# Fitting a nanobody to the helices of a DUF1871 protein

How can a binder cover a helical surface rich in methionine, valine and isoleucine while accommodating the polar side chains among them? Burying nonpolar groups is generally favorable, but taking water away from a glutamine or lysine has a cost. That is the problem posed by this site on a DUF1871 domain-containing protein from Bacillales.

Target sequence: MEVQVMHMMMYQALDQWDPFRCGEGNYDTEIADAIHAVHDLDSPDKLARKIQGIYEFSFESIIPLEQCKKMAETLLVIKNSGSCTI

Starting nanobody: EVQLLESGGGEVQPGGSLRLSCAASGFTSSNPPSSWYRQAPGKQREWVSIILNDGSTHYAESVKGRFTISRDNAKNTLYLQMSSLRAEDTAVYYCARFGIDASSPPGIPLGFYWGQGTLVTVKP

The two are predicted to dock like this:
């Protein structure tokens, strides 16, 4: 899968999540940081904590870790399913 | 309960055509990104095609020009029109999509869901 298509899938998943009900297009900085973190991290738990921290920094509010873990799992499926899952 | 049901697989001669369908149910999202993947025997699962929220389509280079992804949002059904089939296209084809289980609480992010697959065999 082309990296551009992979990033488009990740962007759409993250933007539609809208965890603070700000509406789409209001998370571009956080989404860019989250996509970067997906390339650096393969652990769902580590990625979930990173996502939580990215959004907490911007919004001064904590997203429950369970939601962040589900998002991390979705992003890792996208990263790994652009090729075979091992 | 979420469900993705693929159909339309079968045996076909080289150069032939098949149309795969994937019926989706149990989701709250009305227009999620939806995709096809395939796994040939003894090989890794590979991405085939995606249709995005805005209706734009993207294809793996190996299928570009031969396969067409489409969807019918009223029927909650994803399609893959395959033509000019080759032996290399023999695989189990999976539909996959983002979505939220309709029973989920608010604020749950999109998950990524798979169907069980439909076998396409291109016989020599």
């Amino acid at each position: 899968m082309e990296v551009q298509v992979m990033h488009m899938m990740m962007y759409q998943a993250l933007d539609q999540w809208d965890p603070f009900r700000c509406g789409e297009g209001n998370y571009d900085t956080e989404i860019a940081d989250a996509i970067h973190a997906v390339h650096d991290l393969d652990s769902p738990d580590k990625l979930a904590r990173k996502i939580q921290g990215i959004y907490e920094f911007s919004f001064e509010s904590i997203i429950p870790l369970e939601q962040c873990k589900k998002m991390a799992e979705t992003l890792l499926v996208i990263k790994n399913s652009g090729s075979c899952t091992i | 309960e979420v469900q993705l049901l693929e159909s339309g697989g079968g045996e076909v001669q080289p150069g032939g055509s098949l149309r795969l369908s994937c019926a989706a149910s149990g989701f709250t999202s009305s227009n999620p990104p939806s995709s096809w993947y395939r796994q040939a025997p003894g090989k890794q699962r590979e991405w085939v095609s995606i249709i995005l929220n805005d209706g734009s389509t993207h294809y793996a280079e190996s299928v570009k020009g031969r396969f067409t992804i489409s969807r019918d949002n009223a029927k909650n059904t994803l399609y893959l029109q395959m033509s000019s089939l080759r032996a290399e296209d023999t695989a189990v084809y999976y539909c996959a999509r983002f979505g939220i289980d309709a029973s989920s609480p608010p604020g749950i992010p999109l998950g990524f869901y798979w169907g069980q697959g439909t076998l396409v065999t291109v016989k020599p």

All structures and effects described here come from computation, and none is measured in the laboratory. Numbering runs sequentially along each chain, not by an antibody scheme. Each variant is made from the best design so far, the incumbent, and compared with it. Changes are always in the binder, whose binding loops are CDR1, CDR2 and CDR3.

## The surface around target Met9

Problem: What does p.Phe98Ile, near the start of CDR3, do to the starting design?

Solution: It is predicted to stabilize the complex and is carried forward. Phenylalanine lies against target Met9, Ala13, Thr74 and Ile78, and isoleucine keeps all but Thr74. Binder Phe112 gains target Ile78, while binder Leu110 loses target Ala13. The smaller, branched side chain may let its neighbors settle better against the helices.

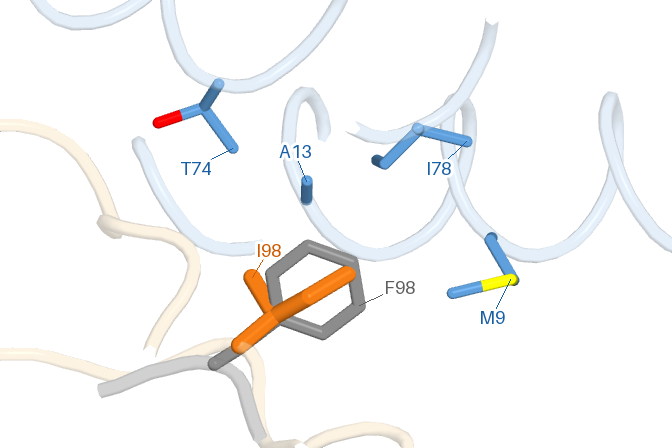
The p.Phe98Ile change, with the old side chain in gray, the new one in orange, and target Met9, Ala13, Thr74 and Ile78 in blue. Throughout, dashed lines are the polar contacts of just the one model drawn; only those that persist from model to model count as bonds in the text.

Problem: How does p.Leu52Ile/p.Phe112Tyr, spanning CDR2 and CDR3, fare?

Solution: Computed binding goes down sharply, so the incumbent stays. Residue 52 keeps target Met8 but loses Gln12. Tyrosine retains the phenylalanine's contacts with target Val77 and Ile78 and adds Met9. Placing a hydroxyl among these nonpolar groups may be costly, though this variant cannot separate the two changes.

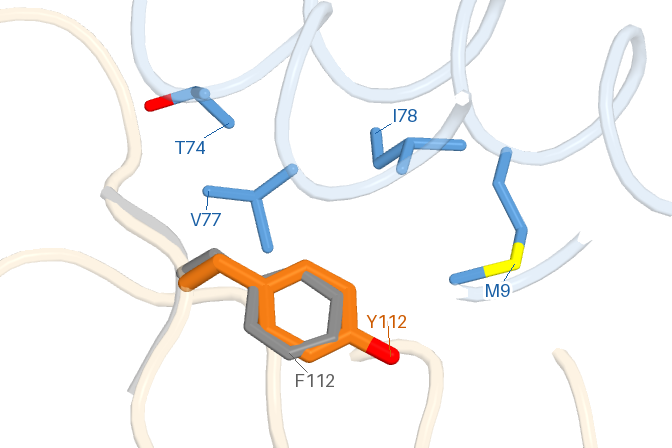
The p.Phe112Tyr change beside target Met9, Thr74, Val77 and Ile78.

Problem: What follows from p.Ser30Gly/p.Ile50Thr, in CDR1 and CDR2?

Solution: Computed binding goes up, and both changes enter the incumbent. Glycine gives up serine's faint contact with target Gln16. Threonine keeps isoleucine's contact with target Met9 and adds Val5, while binder Pro33 also reaches target Met9. Threonine's smaller branched shape may fit better, but the pair alone does not establish which change helps.

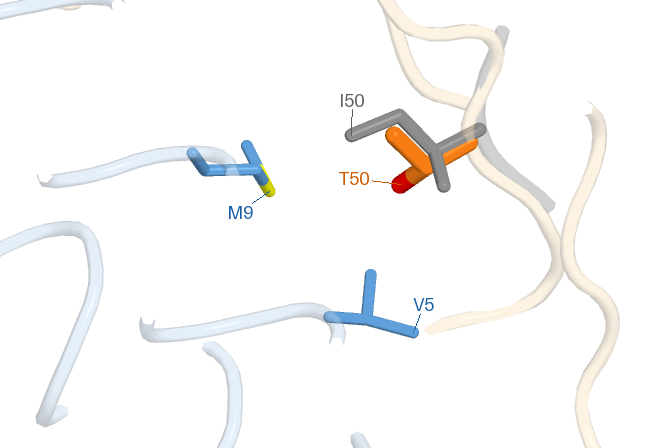
The p.Ile50Thr change with target Val5 and Met9.

## CDR3 near target Trp17

Problem: Is p.Ile108Ser, in the middle of CDR3, a gain or a loss?

Solution: The change is predicted to stabilize the complex and is kept. Isoleucine rests against target Lys70, whereas serine only grazes target Trp17. Elsewhere, binder Leu110 gains target Met71 and binder Phe112 gains target Thr74. A small polar residue here may allow the rest of the loop to sit closer.

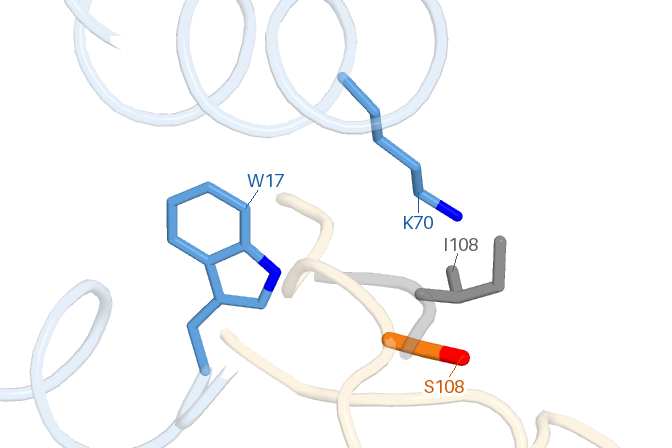
The p.Ile108Ser change with target Trp17 and Lys70.

Problem: What happens with p.Leu52Ser/p.Pro109Val, in CDR2 and CDR3?

Solution: A large destabilization is predicted, and the pair is dropped. Proline nestles against target Trp17, Gln67, Lys70 and Met71; valine keeps only Gln67 and Lys70. The backbone hydrogen bond from binder Gly107 to target Trp17 also disappears, and residue 52 loses target Gln12. Proline's ring plausibly both fills space and shapes the loop, although the serine may share the blame.

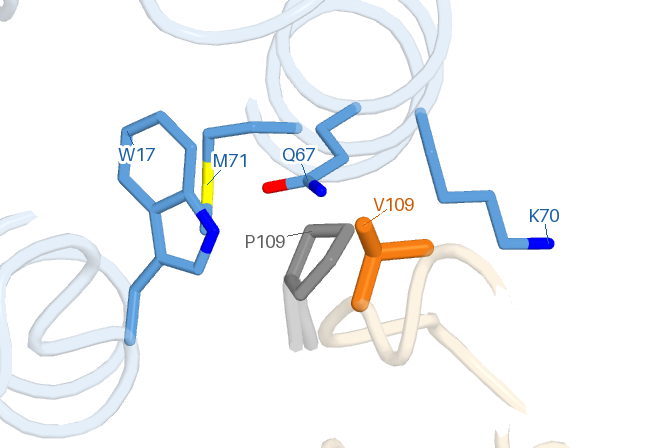
The p.Pro109Val change among target Trp17, Gln67, Lys70 and Met71.

Problem: How does the complex respond to p.Gly107Leu in CDR3?

Solution: Computed binding falls steeply, so glycine stays. Its backbone hydrogen bond to target Trp17 is lost, and leucine offers only a glancing contact with target Gln67. Glycine permits close approaches and unusual backbone angles, either of which this bond may need.

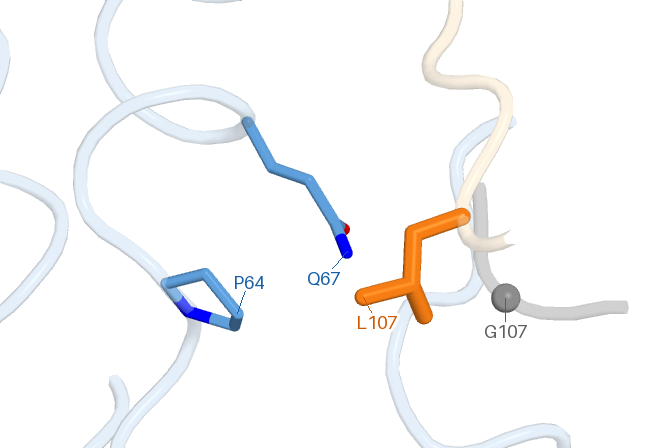
The p.Gly107Leu change near target Pro64 and Gln67, with the old binder laid onto the new pose.

## Around target Gln12, Gln16 and Arg21

Problem: What does p.Gly30Ser, restoring the starting CDR1 residue, do?

Solution: Computed binding is essentially unchanged, and the incumbent keeps Gly30. Glycine has no lasting contact, and serine again brushes target Gln16. Since this position seems to matter little, the earlier gain from the pair probably comes from binder Thr50.

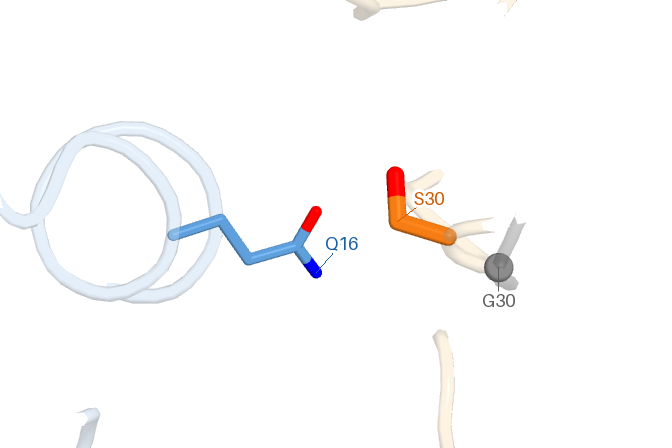
The p.Gly30Ser change beside target Gln16.

Problem: Which way does p.Pro106Tyr, in CDR3, move the prediction?

Solution: It is predicted to destabilize the complex and is set aside. Proline scarcely meets target Arg21, while tyrosine lies against it and hydrogen-bonds to target Asp18. The added contacts do not explain the decline. Proline's restraint on the backbone may be worth more than they are.

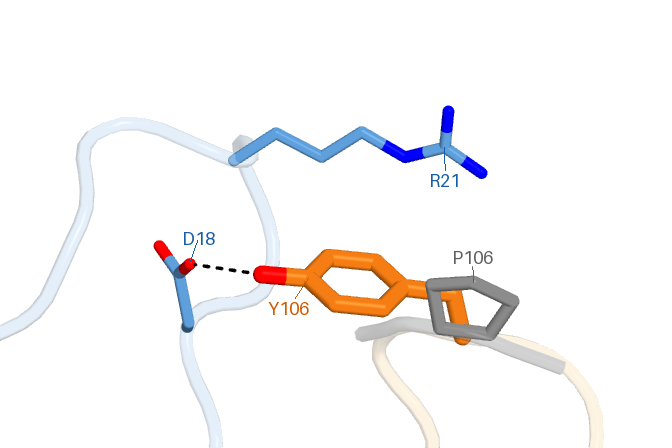
The p.Pro106Tyr change with target Asp18 and Arg21.

Problem: What is the effect of p.Leu52Val alone in CDR2?

Solution: Computed binding holds about level, and leucine remains. Valine keeps target Met8 and loses Gln12, just as isoleucine and serine do. That loss therefore seems tolerable, which points toward binder Tyr112 and Val109 in the earlier pairs without proving their partners harmless.

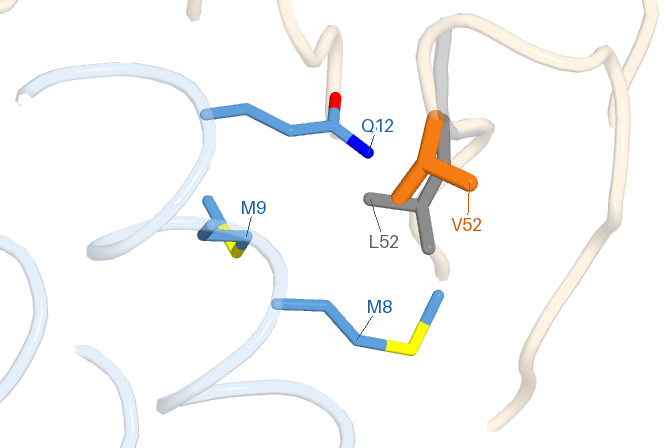
The p.Leu52Val change with target Met8, Met9 and Gln12.

## CDR3 along the helix from target Lys70 to Ile78

Problem: How do the adjacent changes p.Leu110Asp/p.Gly111Tyr fare?

Solution: Computed binding goes down, and neither is kept. Leucine touches target Ala13, Gln16, Trp17 and Met71; aspartate retains only Ala13, along with the backbone hydrogen bond to target Thr74. Tyrosine leans on and hydrogen-bonds to target Lys70, which glycine hardly reaches, while binder Phe112 loses target Thr74. A likely cost is putting a charge where leucine covers nonpolar surface.

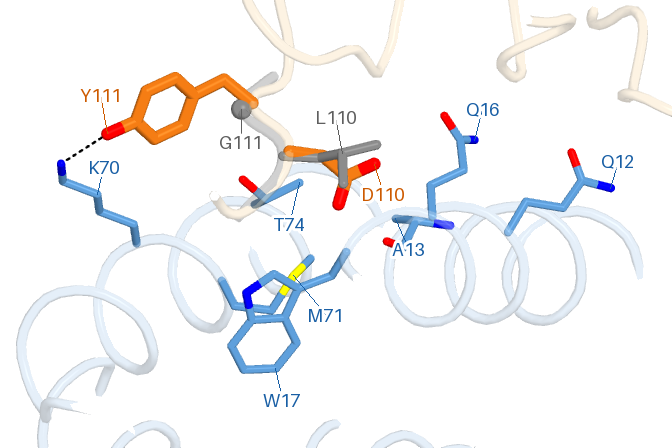
The p.Leu110Asp/p.Gly111Tyr changes with target Gln12, Ala13, Gln16, Trp17, Lys70, Met71 and Thr74.

Problem: And what of p.Gly111Leu by itself?

Solution: Predicted stability is about the same, so the incumbent stands. Glycine skims target Lys70 and Thr74, whereas leucine makes fuller contact with Lys70. However, binder Ile98, Leu110 and Phe112 lose target Ala13, Met71 and Thr74, respectively. The gain and losses may cancel.

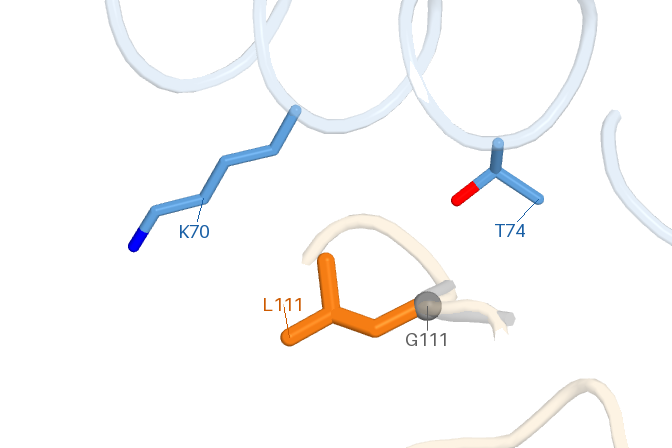
The p.Gly111Leu change beside target Lys70 and Thr74.

Problem: What does p.Ser108Asn/p.Phe112Arg do to the complex?

Solution: The pair is predicted to destabilize it greatly and is discarded. In the incumbent, serine grazes target Trp17 and phenylalanine covers target Thr74, Val77 and Ile78. The variant cannot be placed reliably on the target, so its contacts are unknown. Charged arginine may suit that largely nonpolar patch poorly, but neither change is isolated.

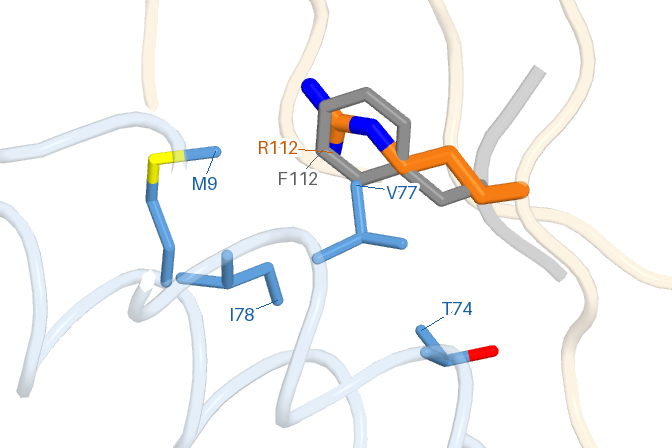
The p.Phe112Arg change with target Met9, Thr74, Val77 and Ile78.

Problem: Where does p.Pro109Ala/p.Phe112Met leave the design?

Solution: Computed binding drops far below that of the incumbent, which stays. Alanine keeps target Lys70 but loses Trp17, Gln67 and Met71. Methionine keeps target Val77, loses Ile78, and meets Thr74 through a backbone hydrogen bond, while binder Leu110 loses its own bond to that residue. Binder Tyr37 gains a hydrogen bond to target Ser81, and binder Trp47 and Ile98 reach target Ser81 and Thr74, respectively. These additions apparently cannot replace the fit of the two rings.

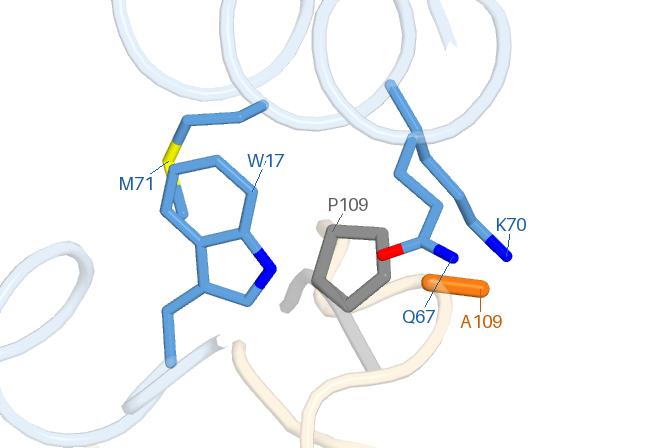
The p.Pro109Ala change among target Trp17, Gln67, Lys70 and Met71.

## The rim of the interface

Problem: What comes of p.Tyr113Phe, at the end of CDR3?

Solution: Computed binding hardly moves, and tyrosine is retained. Its faint contact with target Lys70 vanishes in the variant, while binder Leu110 loses target Ala13 and binder Phe112 loses target Thr74. The hydroxyl appears to contribute little.

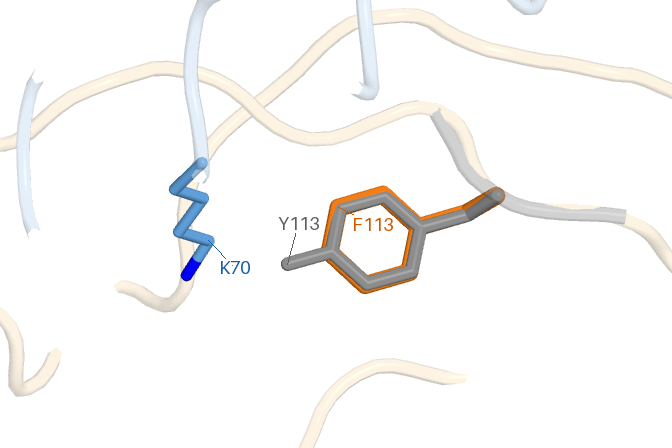
The p.Tyr113Phe change near target Lys70.

Problem: How does p.Pro32Ala, in CDR1, compare with the incumbent?

Solution: The change is predicted to be roughly neutral and is not adopted. Both residues only brush target Gln16, although binder Asn31 gains a backbone hydrogen bond to it. That bond may offset some lost rigidity, or neither may matter much.

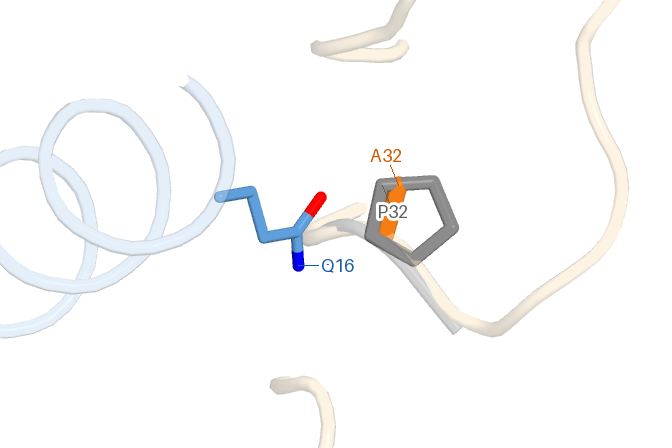
The p.Pro32Ala change beside target Gln16.

Problem: What is the result of p.Pro106Glu in CDR3?

Solution: Computed binding goes down heavily, and proline stays. A slight touch on target Arg21 becomes a backbone hydrogen bond, but no salt bridge appears despite the opposite charges. As with tyrosine here, the contacts do not account for the loss, which again suggests that proline supports the loop's shape.

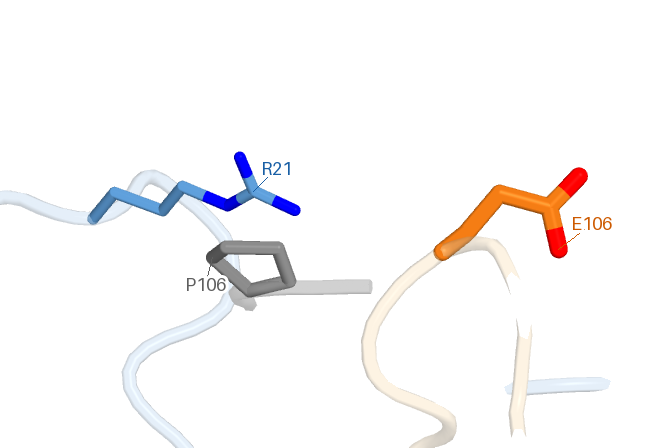
The p.Pro106Glu change near target Arg21, with the old binder laid onto the new pose.

## The whole interface

The best design of the series carries p.Ser30Gly/p.Ile50Thr/p.Phe98Ile/p.Ile108Ser. Its computed binding is far above that of the start, and its interface is modelled with confidence.

Final sequence: EVQLLESGGGEVQPGGSLRLSCAASGFTSGNPPSSWYRQAPGKQREWVSTILNDGSTHYAESVKGRFTISRDNAKNTLYLQMSSLRAEDTAVYYCARIGIDASSPPGSPLGFYWGQGTLVTVKP

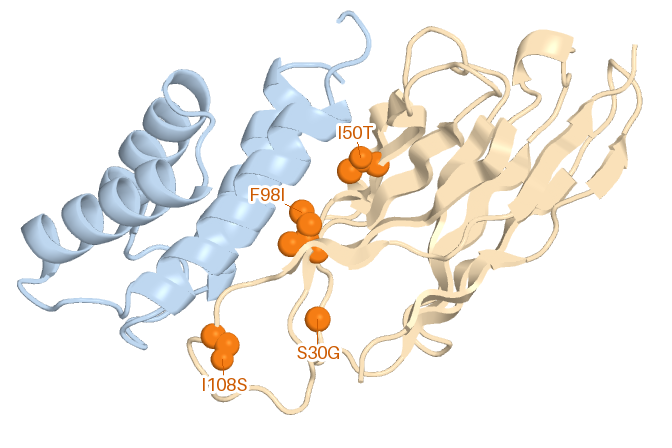
The final complex, with the target in pale blue, the binder in pale orange, and side chains that differ from the start as orange spheres.

The predictions favor a binder whose CDR3 carries much of the interface. Gly107 supplies a backbone bond to target Trp17, and Pro109 fits against target Trp17 and Met71. Nonpolar Leu110 spans the helices while its backbone bonds to target Thr74, and Phe112 covers target Val77 and Ile78. The evidence for binder positions 109, 110 and 112 comes from paired changes, so those preferences are less certain.

Around this core, the predictions favor proline at binder position 106, a small polar residue at 108, and compact branched side chains facing target Met9: isoleucine at 98 and probably threonine at 50. Binder positions 30, 32, 52, 111 and 113 tolerate the single changes tried. The things to avoid are bulk at 107, replacing the prolines at 106 or 109, and probably charge at 110 or a polar group at 112. On this target, a new hydrogen bond at the rim is not enough by itself to raise predicted binding.